# A nanobody against a Halobacteriales universal stress protein

The starting design was a 118-residue nanobody that lay against a helical face of its target, a universal stress protein from Halobacteriales.

Target sequence: MDASGRPVATGLLVYRYRTNVYHVALPIAPEDAYVEEKVAAVVGLPHATDAVRVTLVHVAESGTDVASVPAVADALAQFDAADVAAETVRGEGRPSEALLEAAAERDADCICVAGRDRSPAGKRQLTPGSQQILLTADRPVLVAGSVEADRGADHV

Starting nanobody: QVQLQESGGGLVQAGGSLRLSCAASGTEFSPSVMGWYRQAPGKEREFVATILKKGKTYYADSVKGRFTISRDNAKNTVYLQMNSLKPEDTAVYYCAVFEYGRGLYRYWGQGTQVTVSS

Co-folded model of the target and the binder:
Amino acid sequence: MDASGRPVATGLLVYRYRTNVYHVALPIAPEDAYVEEKVAAVVGLPHATDAVRVTLVHVAESGTDVASVPAVADALAQFDAADVAAETVRGEGRPSEALLEAAAERDADCICVAGRDRSPAGKRQLTPGSQQILLTADRPVLVAGSVEADRGADHV
Amino acid sequence: QVQLQESGGGLVQAGGSLRLSCAASGTEFSPSVMGWYRQAPGKEREFVATILKKGKTYYADSVKGRFTISRDNAKNTVYLQMNSLKPEDTAVYYCAVFEYGRGLYRYWGQGTQVTVSS
């Protein structure tokens, strides 16, 4: 603590605590098949552990414990393991509209979405929701790519 | 190459308990995340629980208070203590481990069947 009562920490982060943290809004569907892809995209941003934070947007009925919805809990665990700060927000209505509203309300710097991903031999497609986001967003959109995965016991 | 071996599944009556284990071999370092997912017939694989290297845990709402995840970093082994089992918990339970920081690698076990009869 310095004389003003403000915390004094070792290292560069204390010198820079007036620096804005880059904020990503990211949707999670109830049975989201693209959690890994979206997490990997955000974690791969420069200096993600100390310069990026995430808002996970999930459409649910009022009273839902959003953080305990299986796909949301999975995303929270993965961001925590990567040392990237994440929080949750409950949205209402259509998922693409809820995402845009949450991003606007929280002044997000960008929105992260996933498209449908197919084998390298197949065509990549955007979901209707992702296409709507790309056409209507007023901020940068990060489209998550494929995640490399080991083929463990299922493929040996 | 990481290999995962699950054990501890089986048939149990509702209200009973089982303890699953999964040992990871083929790595010198403890995985950043170890966890359990499950898949019931005709459904998508769903998240159950994870535990981070330093011990922090995450649970799906449907298992909170009944299941406890733990890990032994020296043995690269993750455990799932499942109490107060319900027929709804019937599924194939998959162990998963993954690493961050050098790309995302996720490894899956072969799965172990858990069947909860009424």

Every structure and binding outcome here was computed rather than measured. Numbering runs sequentially along each chain, not by an antibody scheme.

The nanobody's CDR2 loop gathered around target Asp80, its framework rested on target Pro70, Ala73 and Asp74, and its CDR3 reached target Gln78 and Glu36. Each mutant carried changes to the nanobody and was compared with the baseline, the best design up to that point.

## The CDR2 and CDR3 contacts

The first mutant combined Leu52→His with Arg106→Gly. Leu52 had packed against target Asp80 and Ala81, and Arg106 had formed a salt bridge with target Glu36. For this pair, predicted binding was lower. No reliable pose emerged, though glycine cannot supply a salt bridge, which may have been part of the cost.

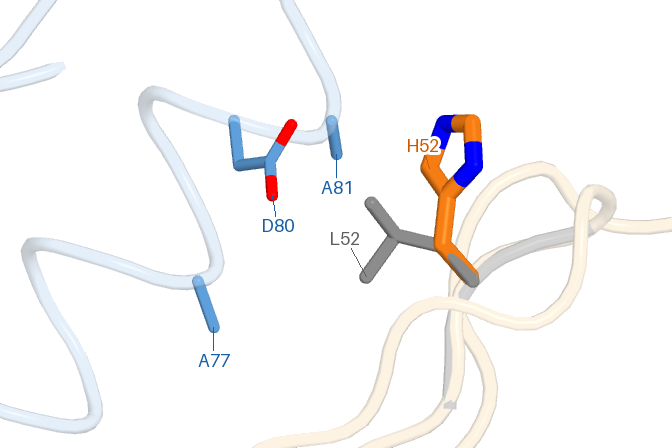
Leu52→His beside target Ala77, Asp80 and Ala81, with the old side chain gray, the new one orange and target residues blue. Each close-up shows one of several predicted models, with close polar atoms joined by dashes; the text counts only contacts that most of the models share.

Next came Thr50→Val, Phe98→Tyr and Leu104→Phe. The old residues had, respectively, grazed target Ala77, packed on Gln78 and packed on Glu36. Against the baseline, this mutant's predicted binding was judged better, and all three changes were kept. Val50 and Tyr98 made the same contacts as their predecessors, while Phe104 also reached target Ala40. Its larger ring plausibly buried more nonpolar surface, although no change was tested alone.

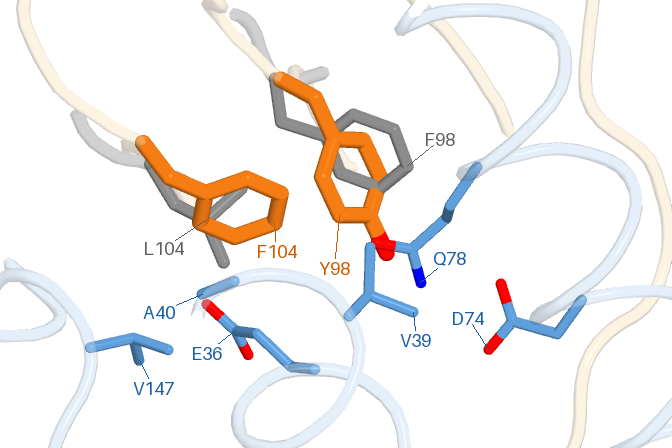
Leu104→Phe and Phe98→Tyr near target Glu36, Ala40, Asp74 and Gln78.

Leu52→Thr was paired with Tyr100→Glu. Leu52 still lay on target Asp80 and Ala81, while Tyr100 covered target Ala81 and Ala82 and hydrogen-bonded to the Gln78 backbone. Together, the changes greatly weakened predicted binding. The mutant could not be placed confidently, but a carboxylate seemed a poor substitute for a ring lying on alanines.

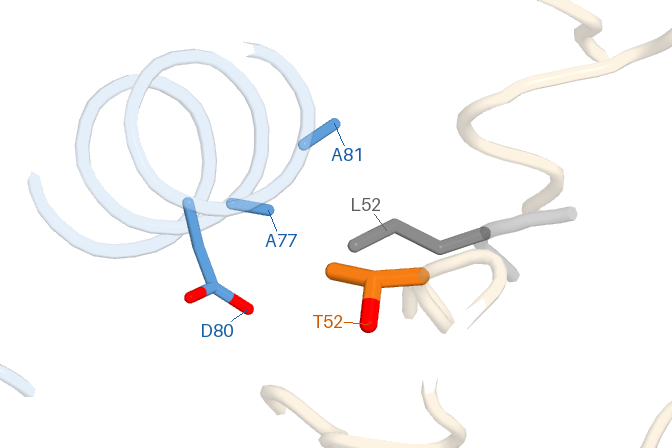
Leu52→Thr beside target Ala77, Asp80 and Ala81.

Lys56→Tyr, Tyr105→Asn and Arg106→Tyr followed. Lys56 and Arg106 had formed salt bridges with target Asp80 and Glu36, respectively, and Tyr105 had no stable contact. The binder bearing these changes was predicted to engage far less tightly, and its pose was uncertain. Removing two positive charges from opposite an acidic surface was a likely cause.

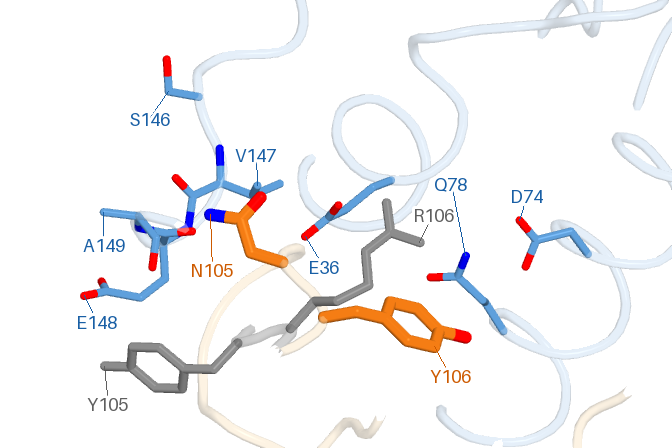
Arg106→Tyr and Tyr105→Asn near target Glu36, Asp74 and Gln78.

Another mutant joined Tyr98→Asp and Tyr100→Trp, replacing the rings on target Gln78 and on Ala81 and Ala82. According to the model, binding decreased sharply, and no dependable pose remained. Aspartate may have been repelled by nearby target Asp74, or tryptophan may have been too bulky.

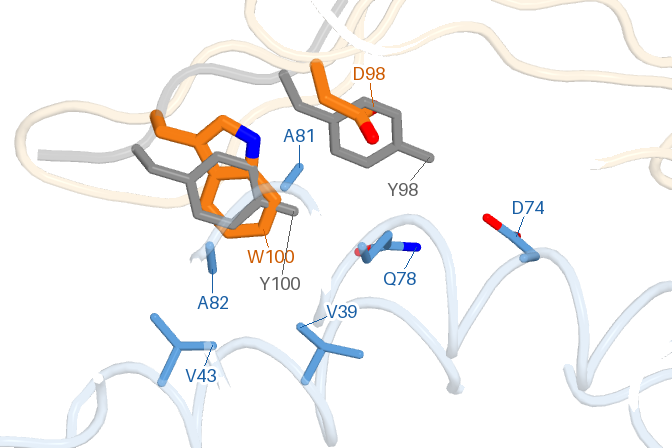
Tyr100→Trp and Tyr98→Asp near target Asp74, Gln78, Ala81 and Ala82.

## The rim and center of the interface

Lys54→Arg and Gly101→Ser altered two residues with no consistent target contact. For this pair, predicted binding was much higher, and the mutant became the baseline. Neither new residue made a steady contact either, but the pose shifted. Nanobody Val33 now packed on target Ala77, Asp80 and Ala81, while framework Tyr37 and Phe47 left target Asp74. The contacts did not explain why, though serine, being less flexible than glycine, may have steadied CDR3.

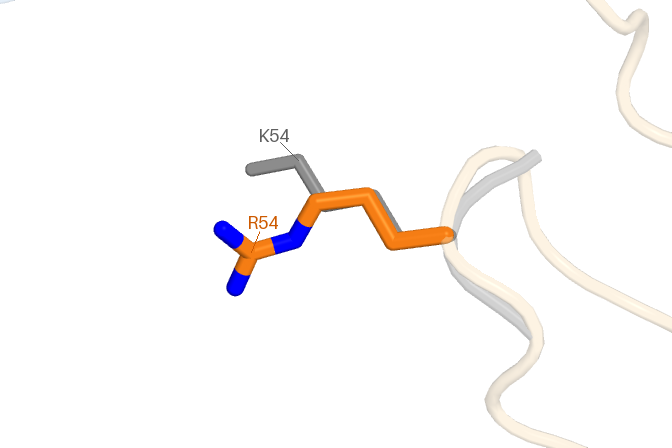
Lys54→Arg, with no target residue close enough to draw.

Phe104→Thr and Arg106→Asn came next. In the new pose, Phe104 touched target Glu36, Val39, Ala40, Val43, Gln78 and Ala82, and Arg106 paired with target Asp74. Set against the baseline, predicted binding was judged far worse, with no trustworthy pose. The mutant had given up both a large hydrophobic group and a complementary charge, and either could have mattered.

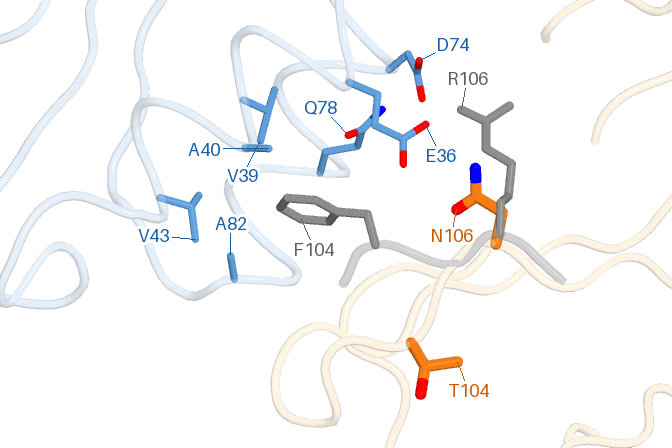
Phe104→Thr and Arg106→Asn near target Val39, Ala40, Val43 and Asp74.

Val33→Pro, Leu52→His and Tyr58→Val were made together. Val33 and Leu52 had shared target Ala77 and Asp80, Val33 also touched Ala81, and Tyr58 lay on target Ala67 and Leu76. This trio severely weakened predicted binding and left the pose unresolved. Proline may have distorted CDR1, and valine probably lacked the tyrosine's reach.

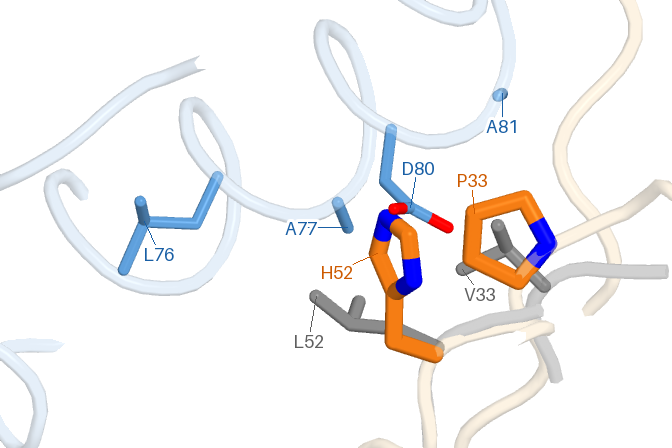
Leu52→His and Val33→Pro near target Leu76, Ala77, Asp80 and Ala81.

## The aromatic residues of CDR3

Tyr98→Phe accompanied Phe104→Ser. Tyr98 had hydrogen-bonded to target Asp74 and packed on Ala77 and Gln78, while Phe104 covered the patch around target Val39 and Val43. The binder bearing both was expected to engage less tightly. Phe98 kept the packing but lacked the hydroxyl for the hydrogen bond, and Ser104 made no lasting contact. The pose moved, restoring the earlier bonds from Tyr37 to target Asp74 and Arg106 to target Glu36, which apparently did not compensate.

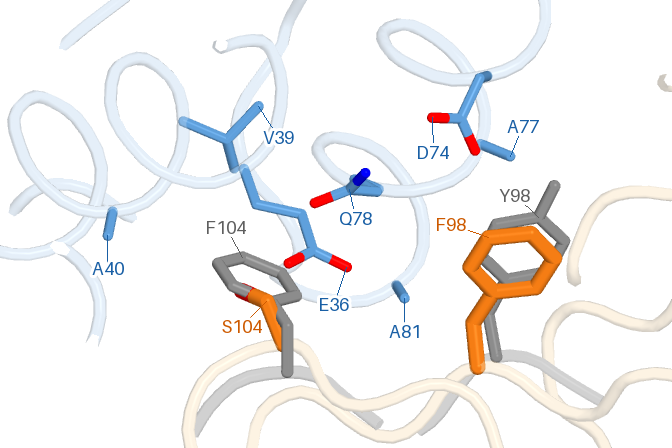
Phe104→Ser and Tyr98→Phe near target Val39, Ala40, Asp74 and Gln78.

The next mutant carried Leu52→Gln, Tyr59→Arg and Tyr98→Arg. Leu52 had touched target Ala77 and Asp80, Tyr59's backbone had bonded to target Ser68, and Tyr98 to target Asp74. According to the model, binding fell steeply, and no pose was convincing. Arginine might seem a natural partner for Asp74, but it may have fitted poorly where a ring had lain against the helix.

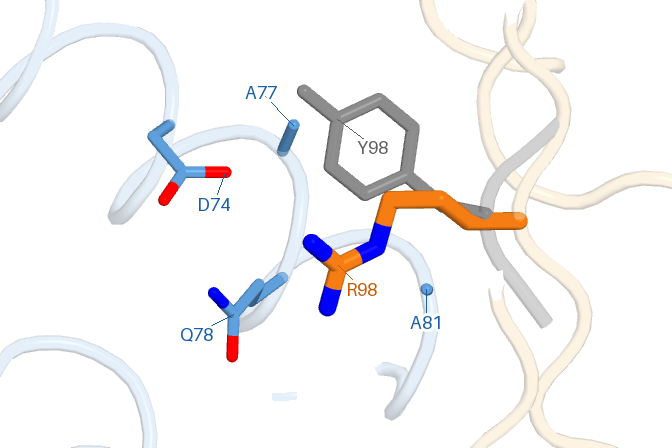
Tyr98→Arg near target Asp74, Ala77, Gln78 and Ala81.

Tyr100→Phe and Phe104→Leu changed two rings that both touched target Val43 and Ala82. For this pair, predicted binding was much lower. Phe100 lost Val43, and Leu104 retained only target Glu36 and Ala40. The framework returned to target Asp74 as Val33 lost its packing, suggesting that the two original rings had helped hold the shifted pose.

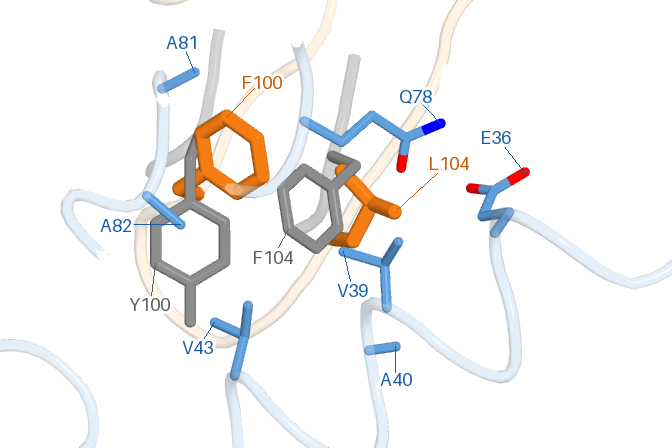
Phe104→Leu and Tyr100→Phe near target Ala40, Val43, Ala81 and Ala82.

Tyr98→Phe was then combined with Phe104→Val, again altering the partners of target Asp74 and the Val39–Val43 patch. This mutant's predicted binding was judged worse than the baseline's. The pose shifted, with Phe98 touching only target Gln78 and Val104 only target Ala40 and Val43. A small hydrophobic residue seemed unable to replace the ring, although the missing hydroxyl could also have contributed.

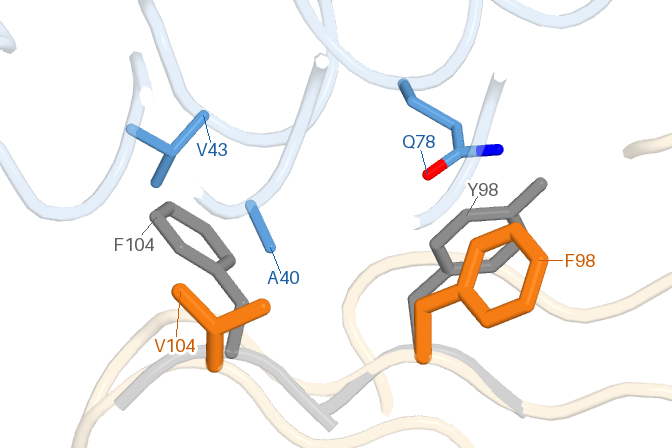
Phe104→Val and Tyr98→Phe near target Ala40, Val43 and Gln78.

## Around target Asp80 and Ala81

Val33→Thr was paired with Glu99→Tyr. Val33 had packed on target Ala77, Asp80 and Ala81, whereas Glu99 had no regular partner. These changes strengthened predicted binding, and both entered the baseline. Thr33 kept the packing and added hydrogen bonds to target Asp80 and the Ala81 backbone, while Tyr99 only brushed Ala81 and Leu52 slipped off Ala77. Threonine offers valine's shape with a hydroxyl, which probably helped, as might removing a negative charge near an acidic target.

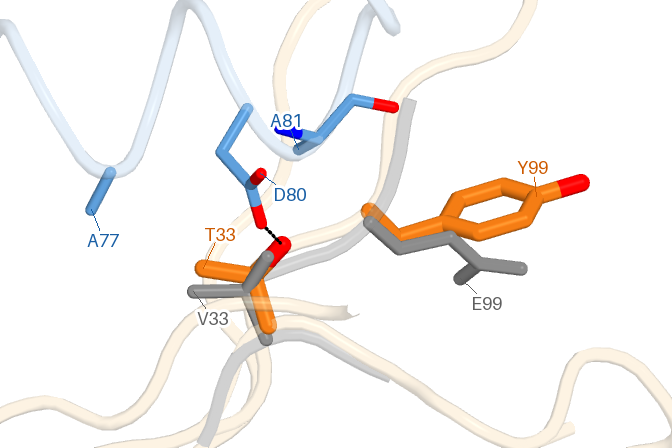
Val33→Thr and Glu99→Tyr beside target Ala77, Asp80 and Ala81.

Lys53→Tyr, Tyr59→Ser and Tyr107→Leu followed. Lys53 had packed on target Asp80 and Ala81, hydrogen-bonded to their backbones and formed a salt bridge with Asp83. Tyr59 had grazed target Ser68, and Tyr107 had rested on target Ala153. The binder bearing these changes was predicted to engage far less tightly. Tyr53 kept only its own backbone's bond to Asp80, Ser59 and Leu107 made glancing contacts, and Thr33 lost part of its hold. Lysine's amino group had probably anchored this end of the helix.

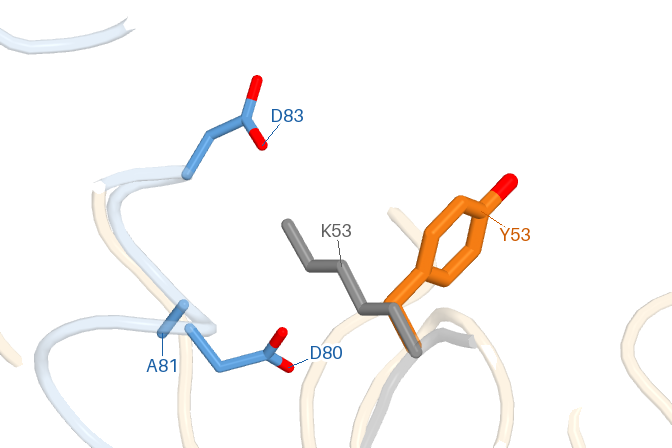
Lys53→Tyr beside target Asp80, Ala81 and Asp83.

Leu52→Asn came with Gly103→Gln. Leu52 had packed on target Asp80, and Gly103 had no persistent contact. According to the model, binding decreased greatly. Asn52 hydrogen-bonded to Asp80 and Gln103 found no partner, but the pose shifted, pulling Thr33 from target Ala77 and Asp80. The new bond apparently did not repay these losses, which either change could have caused.

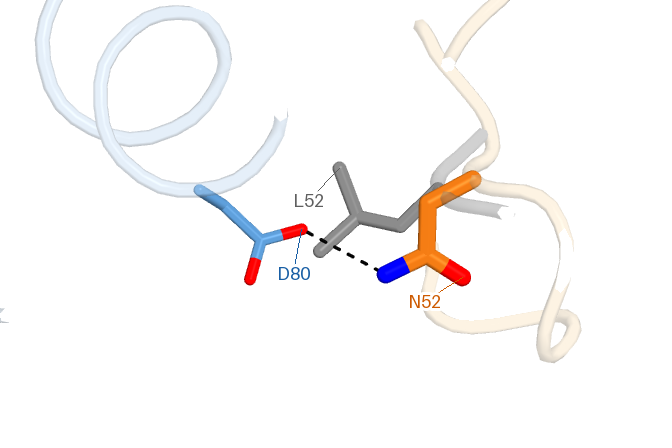
Leu52→Asn beside target Asp80.

Thr33→Met and Tyr59→Thr replaced the threonine bonded to target Asp80 and Ala81 and the tyrosine skimming target Ser68. For this pair, predicted binding was lower. Met33 packed on target Ala77, Gln78 and Ala81 without hydrogen bonds, and Thr59 lost contact. The pose moved and Lys53 lost contacts with Asp80 and Ala81, suggesting that the longer side chain had disturbed the fit.

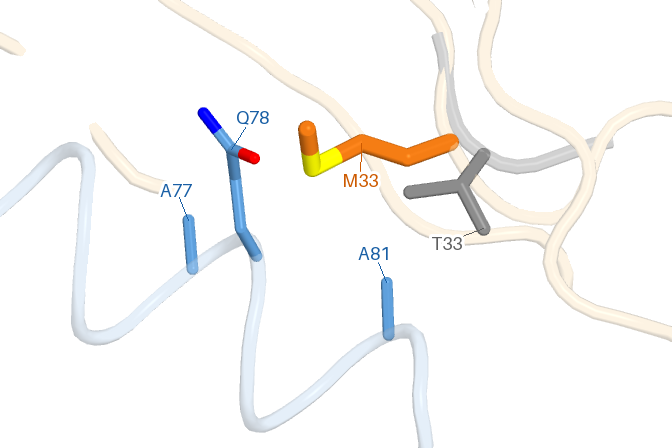
Thr33→Met beside target Ala77, Gln78 and Ala81.

## What the target wants

The best design carried Val33→Thr, Thr50→Val, Lys54→Arg, Phe98→Tyr, Glu99→Tyr, Gly101→Ser and Leu104→Phe. It had a confidently modelled interface and was predicted to bind far better than the start.

Final nanobody: QVQLQESGGGLVQAGGSLRLSCAASGTEFSPSTMGWYRQAPGKEREFVAVILKRGKTYYADSVKGRFTISRDNAKNTVYLQMNSLKPEDTAVYYCAVYYYSRGFYRYWGQGTQVTVSS

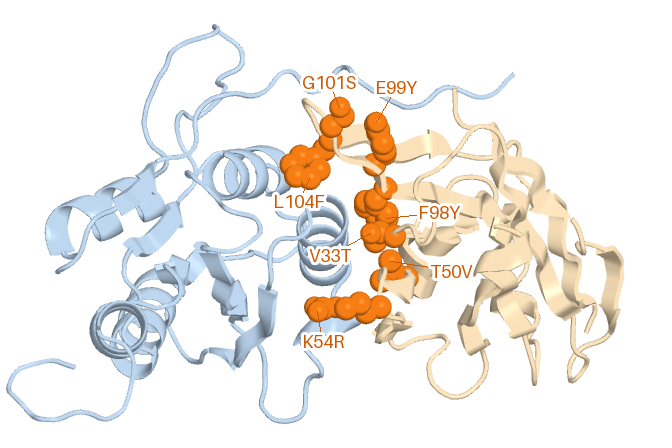
The whole final complex, with the target pale blue, the nanobody pale orange and the side chains that differ from the start as orange spheres.

The predictions favored a nanobody that gripped the target helix from Asp74 to Ala82 and covered the neighboring Val39–Val43 patch. On the nanobody, this meant a small hydroxyl-bearing residue at 33 and lysine at 53 by target Asp80 and Ala81, with Lys53 also reaching Asp83. Tyr98 and Arg106 supplied a hydrogen bond and a positive charge for target Asp74. Tyr100 and Phe104 laid rings over the valines and alanines, supported by packing from Phe47, Leu52 and Tyr58. Arg54 and Ser101 were favored as a pair despite making no steady contact.

The predictions disfavored mutants with smaller residues at 104, acidic residues at 98 or 100, polar replacements for Leu52, proline or methionine at 33, or no positive charge at 53 or 106. Because changes always came in groups, each of these preferences remained an inference.